The target, a Eubacteriales protein containing a transcriptional coactivator p15 (PC4) C-terminal domain: MSSFWDSEELLGKLPKNSREEIHIKQVVKNGKEYLDIRTFWYDPADDTYKPSQKGVTIPFEVIAELKSIIQNIKE

The starting binder, an antibody Fv: VH: EVQLQQSGPELVKPGASVKISCKASGYTFTRHIMNWVKQSPEKSLEWIGEMIPVDVEPTYNQNFKAKATLTVDQSSSTAYMQLKSLTSEDSAVYYCARDADVRTLRGVFLFDVWGTGTTVTVSS VL: DIQMTQSPASLSASVGATVTITCRTSENIKKQLAWYQQRQGKSPQLLVYAASKLVDGVPSRFSGSGSGTQYSLKINSLQSEDVARYYCQHYKDDPPTFGGGTQLEIK

Modelled complex:
């Protein structure tokens, strides 16, 4: 799956559970930019994390609105 | 301190069902995959299955698919295993056990904390 | 399923002795092997992972070794508190499986 995107930049990783992480990437496919937020699972066969089908791909056109919404999180 | 506290011993008749609980404390329940293991004199230790708590996504050892049902209650940080259609071969001690975090101990199915154990005795 | 053959089934030794428990696997598990200690009436506790790495707090008299299909747990300078049942377990793939166990006693 690492070649699915035309280009990608990892912005960060968040722990999810003992076997999984959430990866947040800025990606390009067919000339369009997206934010990809996706569960990655640990594969012991090669000591790497692989993408899962659990994720969302957000069009970059709405990123400013997403940033505004996230500012409302209560901690 | 991380603890997995299991429900008490069960004495049951053949054909009945039991539901065993495993209450987690000292860590965030959803951050570790939960497993169940059977300990019997004849077959030593056998992995029954695993549960991904946030996703409520069980995976079973094929030998236990018809026997065990895994569930969770996230609000009480409790995992459950139901065993059905009990026979004398189901008499055993049952453990919950959590997976170690792969970021600290590299491996899947590596059990760093075990529950207190629940003895199930099936008798007529 | 990967079959785990653990030997001996029981073992008796004097305090201060060195003992070795072995675990053979039906296929290469690439050092994805754990050892657990279970004292009488207690739950298993993880001692060793990755065939040779000790969990924090485990006494250094315990050591694990091996590769491929043959693995060992060695206890140097045996202490009375080491009386327990020991299990090997592979975690190479689904399902994980366990050895039959070795009961260690002090004679």
């Amino acid at each position: 799956m690492s070649s699915f995107w035309d280009s990608e930049e990892l912005l960060g990783k968040l722990p999810k559970n003992s076997r999984e992480e959430i990866h947040i990437k800025q990606v390009v496919k067919n000339g369009k930019e997206y934010l990809d937020i996706r569960t990655f699972w640990y594969d012991p066969a090669d000591d790497t994390y692989k993408p899962s089908q659990k994720g969302v791909t957000i069009p970059f056109e709405v990123i400013a609105e997403l940033k505004s919404i996230i500012q409302n999180i209560k901690e | 301190e991380v603890q997995l506290q299991q429900s008490g011993p069960e004495l049951v008749k053949p054909g009945a069902s039991v539901k065993i609980s495993c209450k987690a404390s000292g860590y965030t329940f959803t951050r570790h995959i939960m497993n169940w293991v059977k300990q019997s004199p004849e077959k030593s230790l056998e992995w029954i299955g695993e549960m991904i708590p946030v996703d409520v996504e069980p995976t079973y050892n094929q030998n236990f698919k018809a026997k065990a049902t895994l569930t969770v209650d996230q609000s009480s940080s409790t995992a459950y295993m139901q065993l059905k259609s009990l026979t004398s071969e189901d008499s055993a001690v049952y453990y919950c056990a959590r997976d170690a975090d792969v970021r600290t101990l590299r491996g899947v199915f590596l059990f760093d904390v075990w529950g207190t154990g629940t003895t199930v005795t099936v008798s007529s | 399923d990967i079959q785990m053959t653990q030997s001996p089934a029981s073992l008796s030794a004097s305090v201060g002795a060195t003992v070795t428990i072995t675990c053979r696997t039906s296929e290469n598990i690439k050092k994805q092997l754990a050892w657990y200690q279970q004292r009488q009436g207690k739950s298993p506790q993880l001692l060793v992972y990755a065939a040779s790495k000790l969990v924090d707090g485990v006494p250094s008299r315990f050591s694990g070794s091996g590769s491929g299909t043959q693995y060992s747990l060695k206890i140097n300078s045996l202490q009375s508190e080491d009386v327990a049942r020991y299990y090997c377990q592979h975690y190479k793939d689904d399902p994980p499986t366990f050895g039959g166990g070795t009961q260690l006693e002090i004679k």

The site comprised target residues P15 to E21, together with Y42, P44, A45, D47, Y49 and K54. At its center, S18 and R19 sat in a loop between strands. The backbones of VH R31, I33 and V102 hydrogen-bonded to target S18, while VH E50 and D99 formed salt bridges with target R19. Around them, VH D55 and E57 met target lysines, and VH R103 and R106 paired with target E21 and D47, respectively.

Binder residues are marked VH or VL, and numbering runs sequentially along each chain. All structures and binding effects here were computed rather than measured, so read them as predictions. Each design was made from, and compared with, the best one so far, called the baseline.

## Design 1: VH 30, 33 and 52

The form carrying VH T30→E, I33→V and I52→P was predicted to grip the target far less tightly. In the baseline, VH I33 lay against target R19 and bonded to S18 through its backbone, while VH T30 and I52 only grazed the site. The variant could not be placed reliably, so its contacts were unknown. A shorter side chain may have loosened the packing, or proline may have distorted CDR-H2, but no single mutation could be blamed.

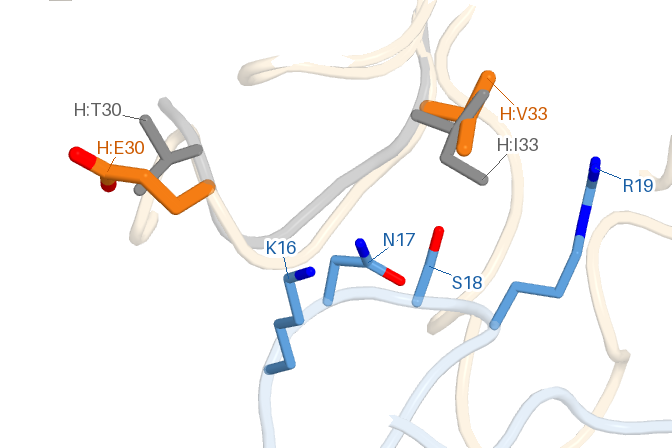
VH I33→V and T30→E, laid onto the baseline pose near target K16, N17, S18 and R19, with old side chains gray, new ones orange and target residues blue. Here and below, any dashes link polar atoms that lie close in one sampled model; the text counts only contacts that most of the models share.

## Design 2: VH 99

Given VH D99→E, predicted binding rose. The aspartate in CDR-H3 had formed a salt bridge with target R19. Glutamate kept that bridge, and also hydrogen-bonded to and rested against target S18. Its extra methylene probably supplied the reach to engage both loop residues with the same charge. This design became the baseline.

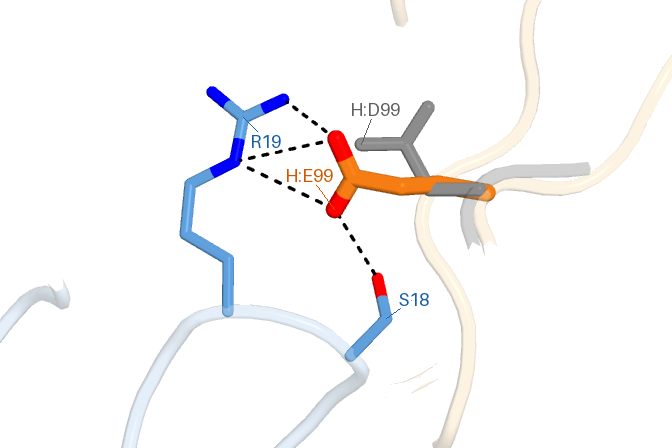
VH D99→E with target S18 and R19.

## Design 3: VH 102 and 106

The modeled interface after VH V102→W and R106→S was plausibly less stable. Tryptophan kept the backbone bond to target S18 and reached Y49, adding packing and a hydrogen bond there, but no longer packed against S18. Serine gave up the arginine's salt bridge with target D47 and its contact with Y42, and VH I33 lost touch with target N17. These losses may have outweighed the gain, and neither mutation was kept.

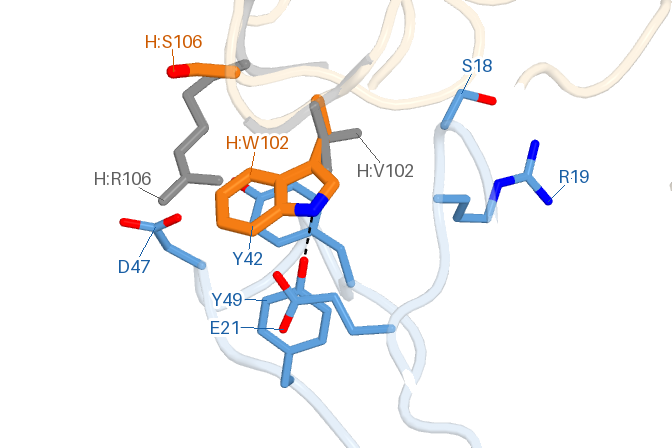
VH V102→W and R106→S with target S18, R19, E21, Y42, D47 and Y49.

## Design 4: VH 52 and 105, VL 91

With VH I52→Y, VH L105→I and VL Y91→R, the binder was predicted to grip more tightly. Where isoleucine had skimmed the surface, VH Y52 hydrogen-bonded to target R19 and lay against E20, a good use of a ring with a polar tip. VH 105 made no lasting contact before or after. VL R91, in CDR-L3, brought a positive charge near target R19, which would ordinarily be unfavorable.

Contacts also shifted along CDR-H3. VH R103 gained packing against target E21, VH G107 a backbone bond to target Y42, and VH F109 packing against target R19. Meanwhile, VH R106 left target Y42, and VH V108 left target R19 and P44. This comparison could not divide the credit, and all three mutations entered the baseline.

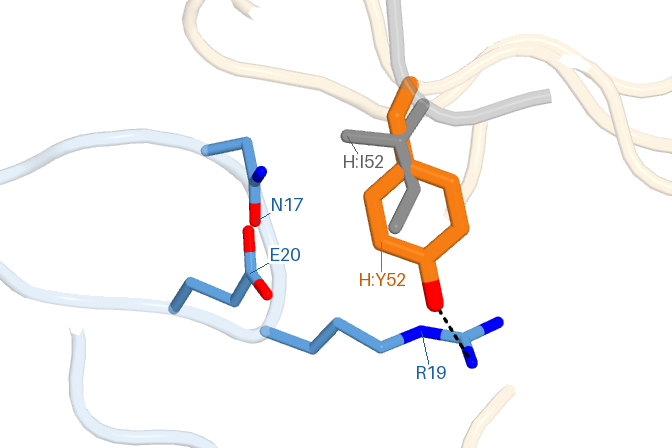
VH I52→Y with target N17, R19 and E20.

## Design 5: VH 52 and 99

Given VH Y52→I and E99→D, predicted binding dropped sharply. These reversions removed the tyrosine that bonded to target R19 and the glutamate that reached S18, and no dependable pose emerged. The starting binder had accommodated both original residues, which suggested that their effect depended on the context, now including VH I105 and VL R91. The baseline stood.

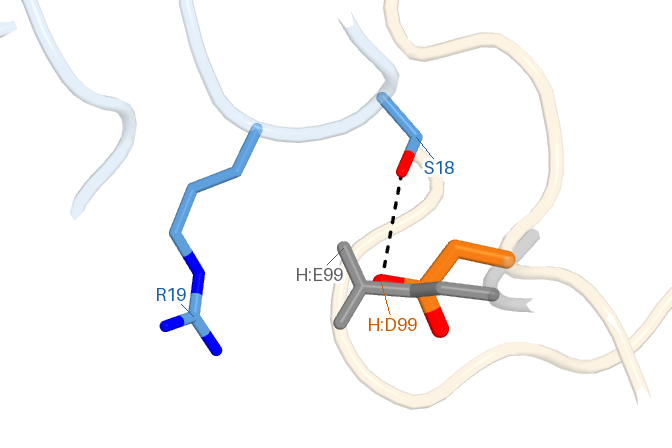
VH E99→D with target S18 and R19.

## Design 6: VH 52, 99 and 106

After VH Y52→V, E99→L and R106→T, the computed interface was plausibly far less stable. There was no trustworthy structure to inspect. Chemically, however, valine and leucine could not reproduce the polar bonds to target S18 and R19, nor could threonine form a salt bridge with D47. Losing these together was a likely cause, and the design was set aside.

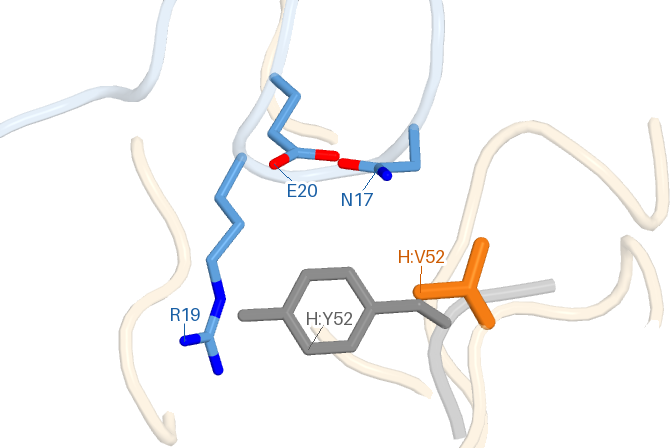
VH Y52→V, laid onto the baseline pose, with target N17, R19 and E20.

## Design 7: VH 32, 33 and 54

The VH H32→L, I33→S and V54→D form was predicted to hold the target less tightly. VH L32 still rested on target S18, but VH S33 only brushed that residue, losing the isoleucine's backbone bond and its packing against target N17 and R19. VH D54 lost the valine's contact with target K16 and formed no steady salt bridge, despite the opposite charges. VH E50 and Y52 also lost their bonds to target R19, so the replaced residues may have helped position their neighbors. Nothing was carried forward.

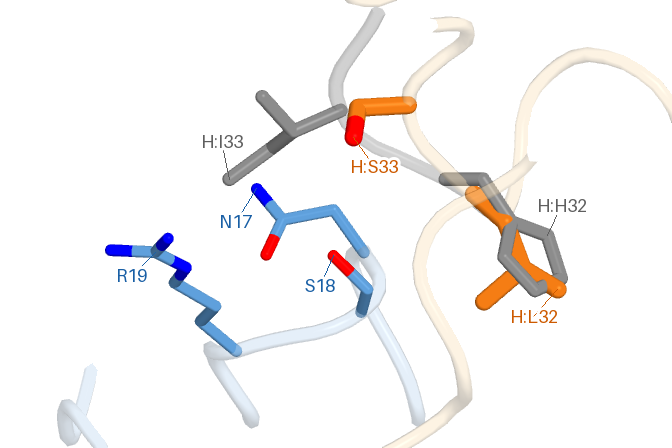
VH I33→S and H32→L with target N17, S18 and R19.

## Design 8: VH 50

With VH E50→W alone, computed binding fell steeply. The glutamate had formed a salt bridge with target R19, and the variant had no convincing placement. Tryptophan removed the negative charge and added a bulky ring, so lost attraction, crowding or both could have been responsible. VH E50 stayed.

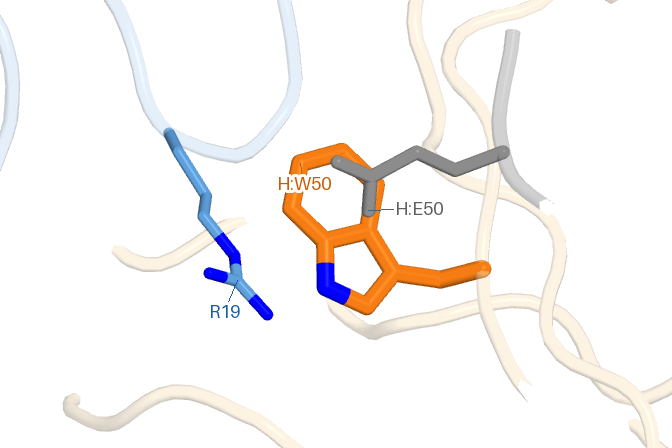
VH E50→W with target R19.

## Design 9: VH 52 and 109

The predicted interface after VH Y52→I and F109→W was plausibly less stable. Tryptophan preserved the phenylalanine's packing against target R19, Y42 and P44, and added a hydrogen bond to the Y42 backbone. Isoleucine lost the bond to target R19 and scarcely reached N17 and E20. The contacts pointed to the missing tyrosine as the cost, although that mutation was not tested alone. The baseline was unchanged.

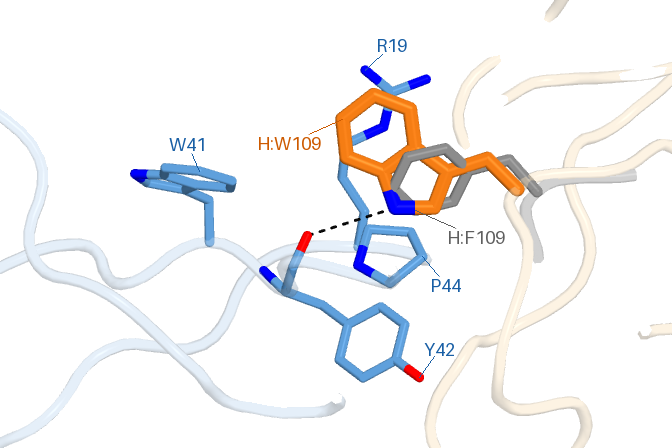
VH F109→W with target R19, W41, Y42 and P44.

## Design 10: VL 91

The VL R91→Y form was predicted to grip less tightly. Tyrosine removed the like charge near target R19 and made no steady contact itself, so the direct contacts did not explain the result. Elsewhere, packing was lost between VH I33 and target N17, VH Y52 and target E20, and VH V54 and target K16. It was gained between VH Y52 and target N17, VH R106 and target Y42, and VH V108 and target R19. The arginine may therefore have helped indirectly, by influencing how the VH loops sat. It was retained.

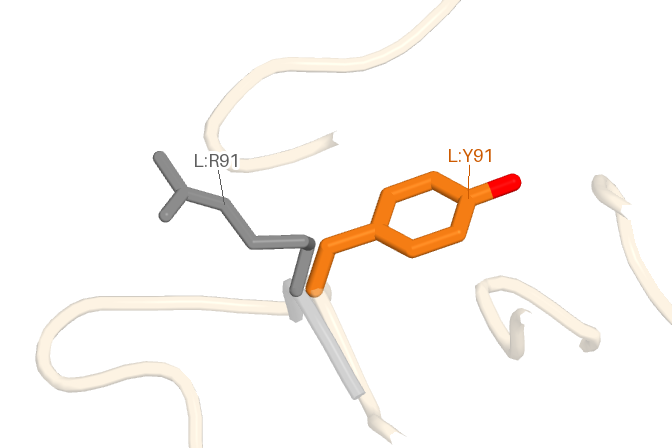
VL R91→Y, with the baseline binder laid onto the new pose and no target residue close enough to draw.

## Design 11: VL 55 and 91

Given VL V55→A and R91→Y, modeled binding dropped. VL 55, in CDR-L2, had no persistent contact with either side chain, and the VH contacts shifted just as in design 10. Loss of VL R91 was the simplest explanation, and neither mutation was adopted.

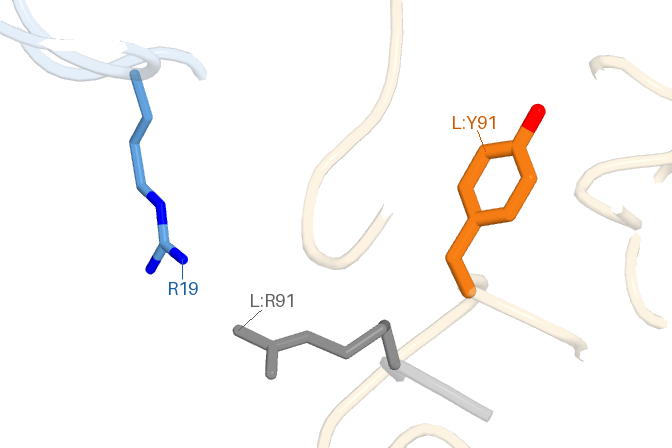
VL R91→Y with target R19.

## Design 12: VH 33 and VL 55

After VH I33→A and VL V55→A, the modeled interface was plausibly much less stable. No reliable pose was found. VH I33 had packed against target N17 and R19, whereas VL V55 had no steady contact, making the VH mutation the likelier cause. Valine, serine and alanine at VH 33 had all appeared in poorer designs, though always alongside other mutations. The baseline held.

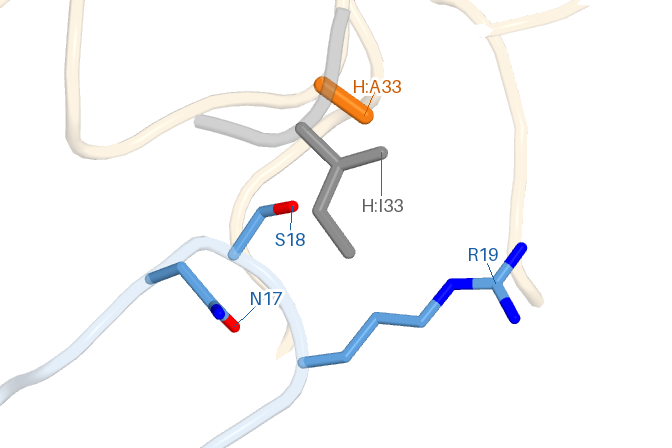
VH I33→A with target N17, S18 and R19.

## Design 13: VH 103

The VH R103→I form was expected to grip the target less tightly. Arginine had formed a salt bridge with target E21, lain against P15 and E21, and hydrogen-bonded to the backbones of N17 and E20. Isoleucine merely grazed target E21 and Y49, apparently lacking the reach and polarity this patch favored. Renewed contact between VH R106 and target Y42 did not compensate, and VH R103 stayed.

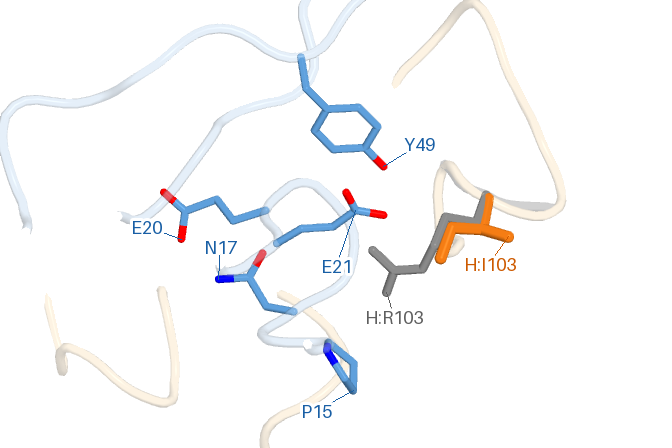
VH R103→I with target P15, N17, E20, E21 and Y49.

## Design 14: VH 102, 103 and 106

Given VH V102→F, R103→H and R106→H, predicted binding dropped a long way. The new pose was too uncertain to read. Histidine, shorter than arginine and mostly neutral, probably could not sustain the salt bridges to target E21 and D47. Phenylalanine may also have crowded the space where valine met target S18, R19 and Y42. All three mutations were discarded.

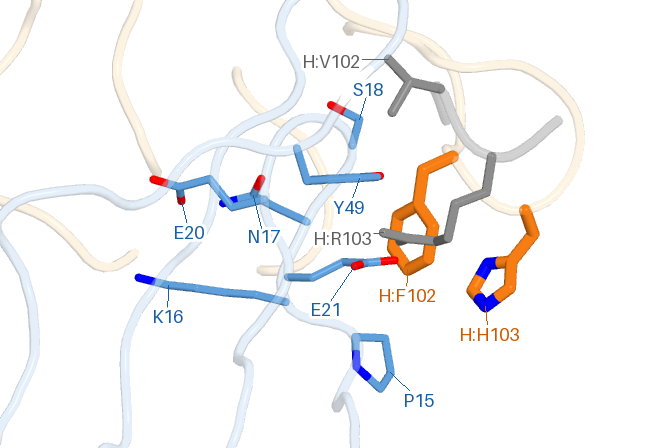
VH V102→F and R103→H with target P15, K16, N17, S18, E20, E21 and Y49.

## Design 15: VH 55

The computed interface after VH D55→E was plausibly less stable. Aspartate had bridged target K16 and K54. Glutamate held only K16 and remained near the like-charged target E20, while VH V54 lost its packing against target K16. The same lengthening that helped at VH 99 seemed here to move the charge off its best position. VH D55 was kept.

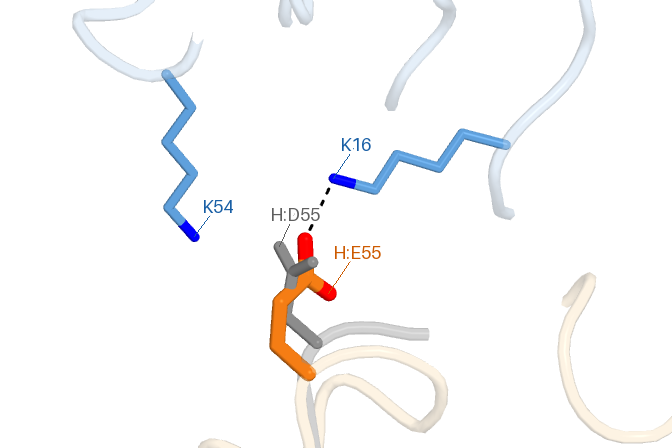
VH D55→E with target K16 and K54.

## Design 16: VH 109 and VL 95

The form with VH F109→L and VL P95→I was predicted to grip more tightly. Leucine stayed against target R19 and P44 but gave up Y42, which VH R106 now touched. VH V102 lost its packing against target S18, and VL 95 made no steady contact in either form. A smaller hydrophobic side chain may have let CDR-H3 settle, or replacing proline may have relaxed CDR-L3, but the contacts did not decide the matter. Both mutations were carried forward.

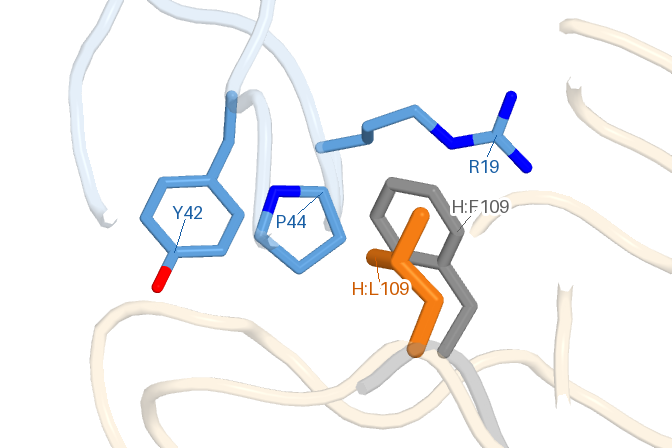
VH F109→L with target R19, Y42 and P44.

## The resulting binder

Design 16 was the best overall: VH: EVQLQQSGPELVKPGASVKISCKASGYTFTRHIMNWVKQSPEKSLEWIGEMYPVDVEPTYNQNFKAKATLTVDQSSSTAYMQLKSLTSEDSAVYYCAREADVRTIRGVLLFDVWGTGTTVTVSS VL: DIQMTQSPASLSASVGATVTITCRTSENIKKQLAWYQQRQGKSPQLLVYAASKLVDGVPSRFSGSGSGTQYSLKINSLQSEDVARYYCQHRKDDIPTFGGGTQLEIK

It carried VH I52→Y, D99→E, L105→I and F109→L, with VL Y91→R and P95→I. Its predicted binding was far better than that of the starting binder, and its interface was modeled with moderate confidence.

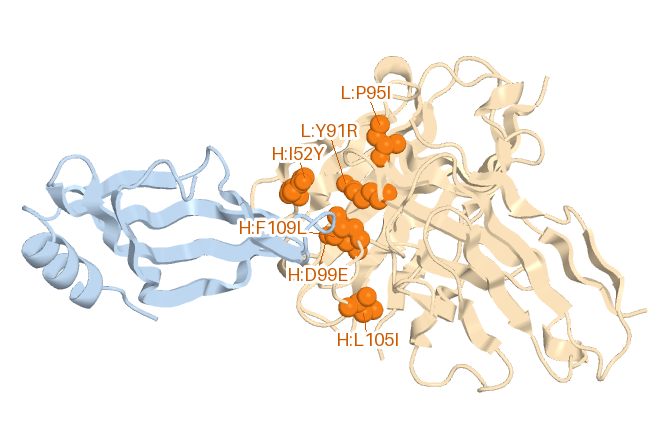
The whole final complex, with the target pale blue, the binder pale orange and side chains that differ from the start as orange spheres.

## What the predictions favored

The predictions favored surrounding target S18 and R19 with both polar bonds and close packing. Single mutations supported glutamate at VH 50 and VH 99. Combined mutations suggested tyrosine at VH 52, a full-sized isoleucine at VH 33, and modest hydrophobic residues at VH 102 and 109.

Around that center, they favored complementary charges with suitable reach: aspartate at VH 55 for target K16 and K54, arginine at VH 103 for target E21 and, less certainly, arginine at VH 106 for target D47. Arginine was also preferred to tyrosine at VL 91 when VH Y52 and E99 were present, despite lying near target R19. The contributions of VH I105 and VL I95 were never isolated.

The changes to avoid, on these predictions, were removing the acids around target R19, shrinking VH 33 or 52, lengthening VH D55, and replacing the CDR-H3 arginines. Large aromatic residues at VH 102 appeared only in poorer designs, and a new hydrogen bond at the edge of the site did not rescue a design that had lost established contacts.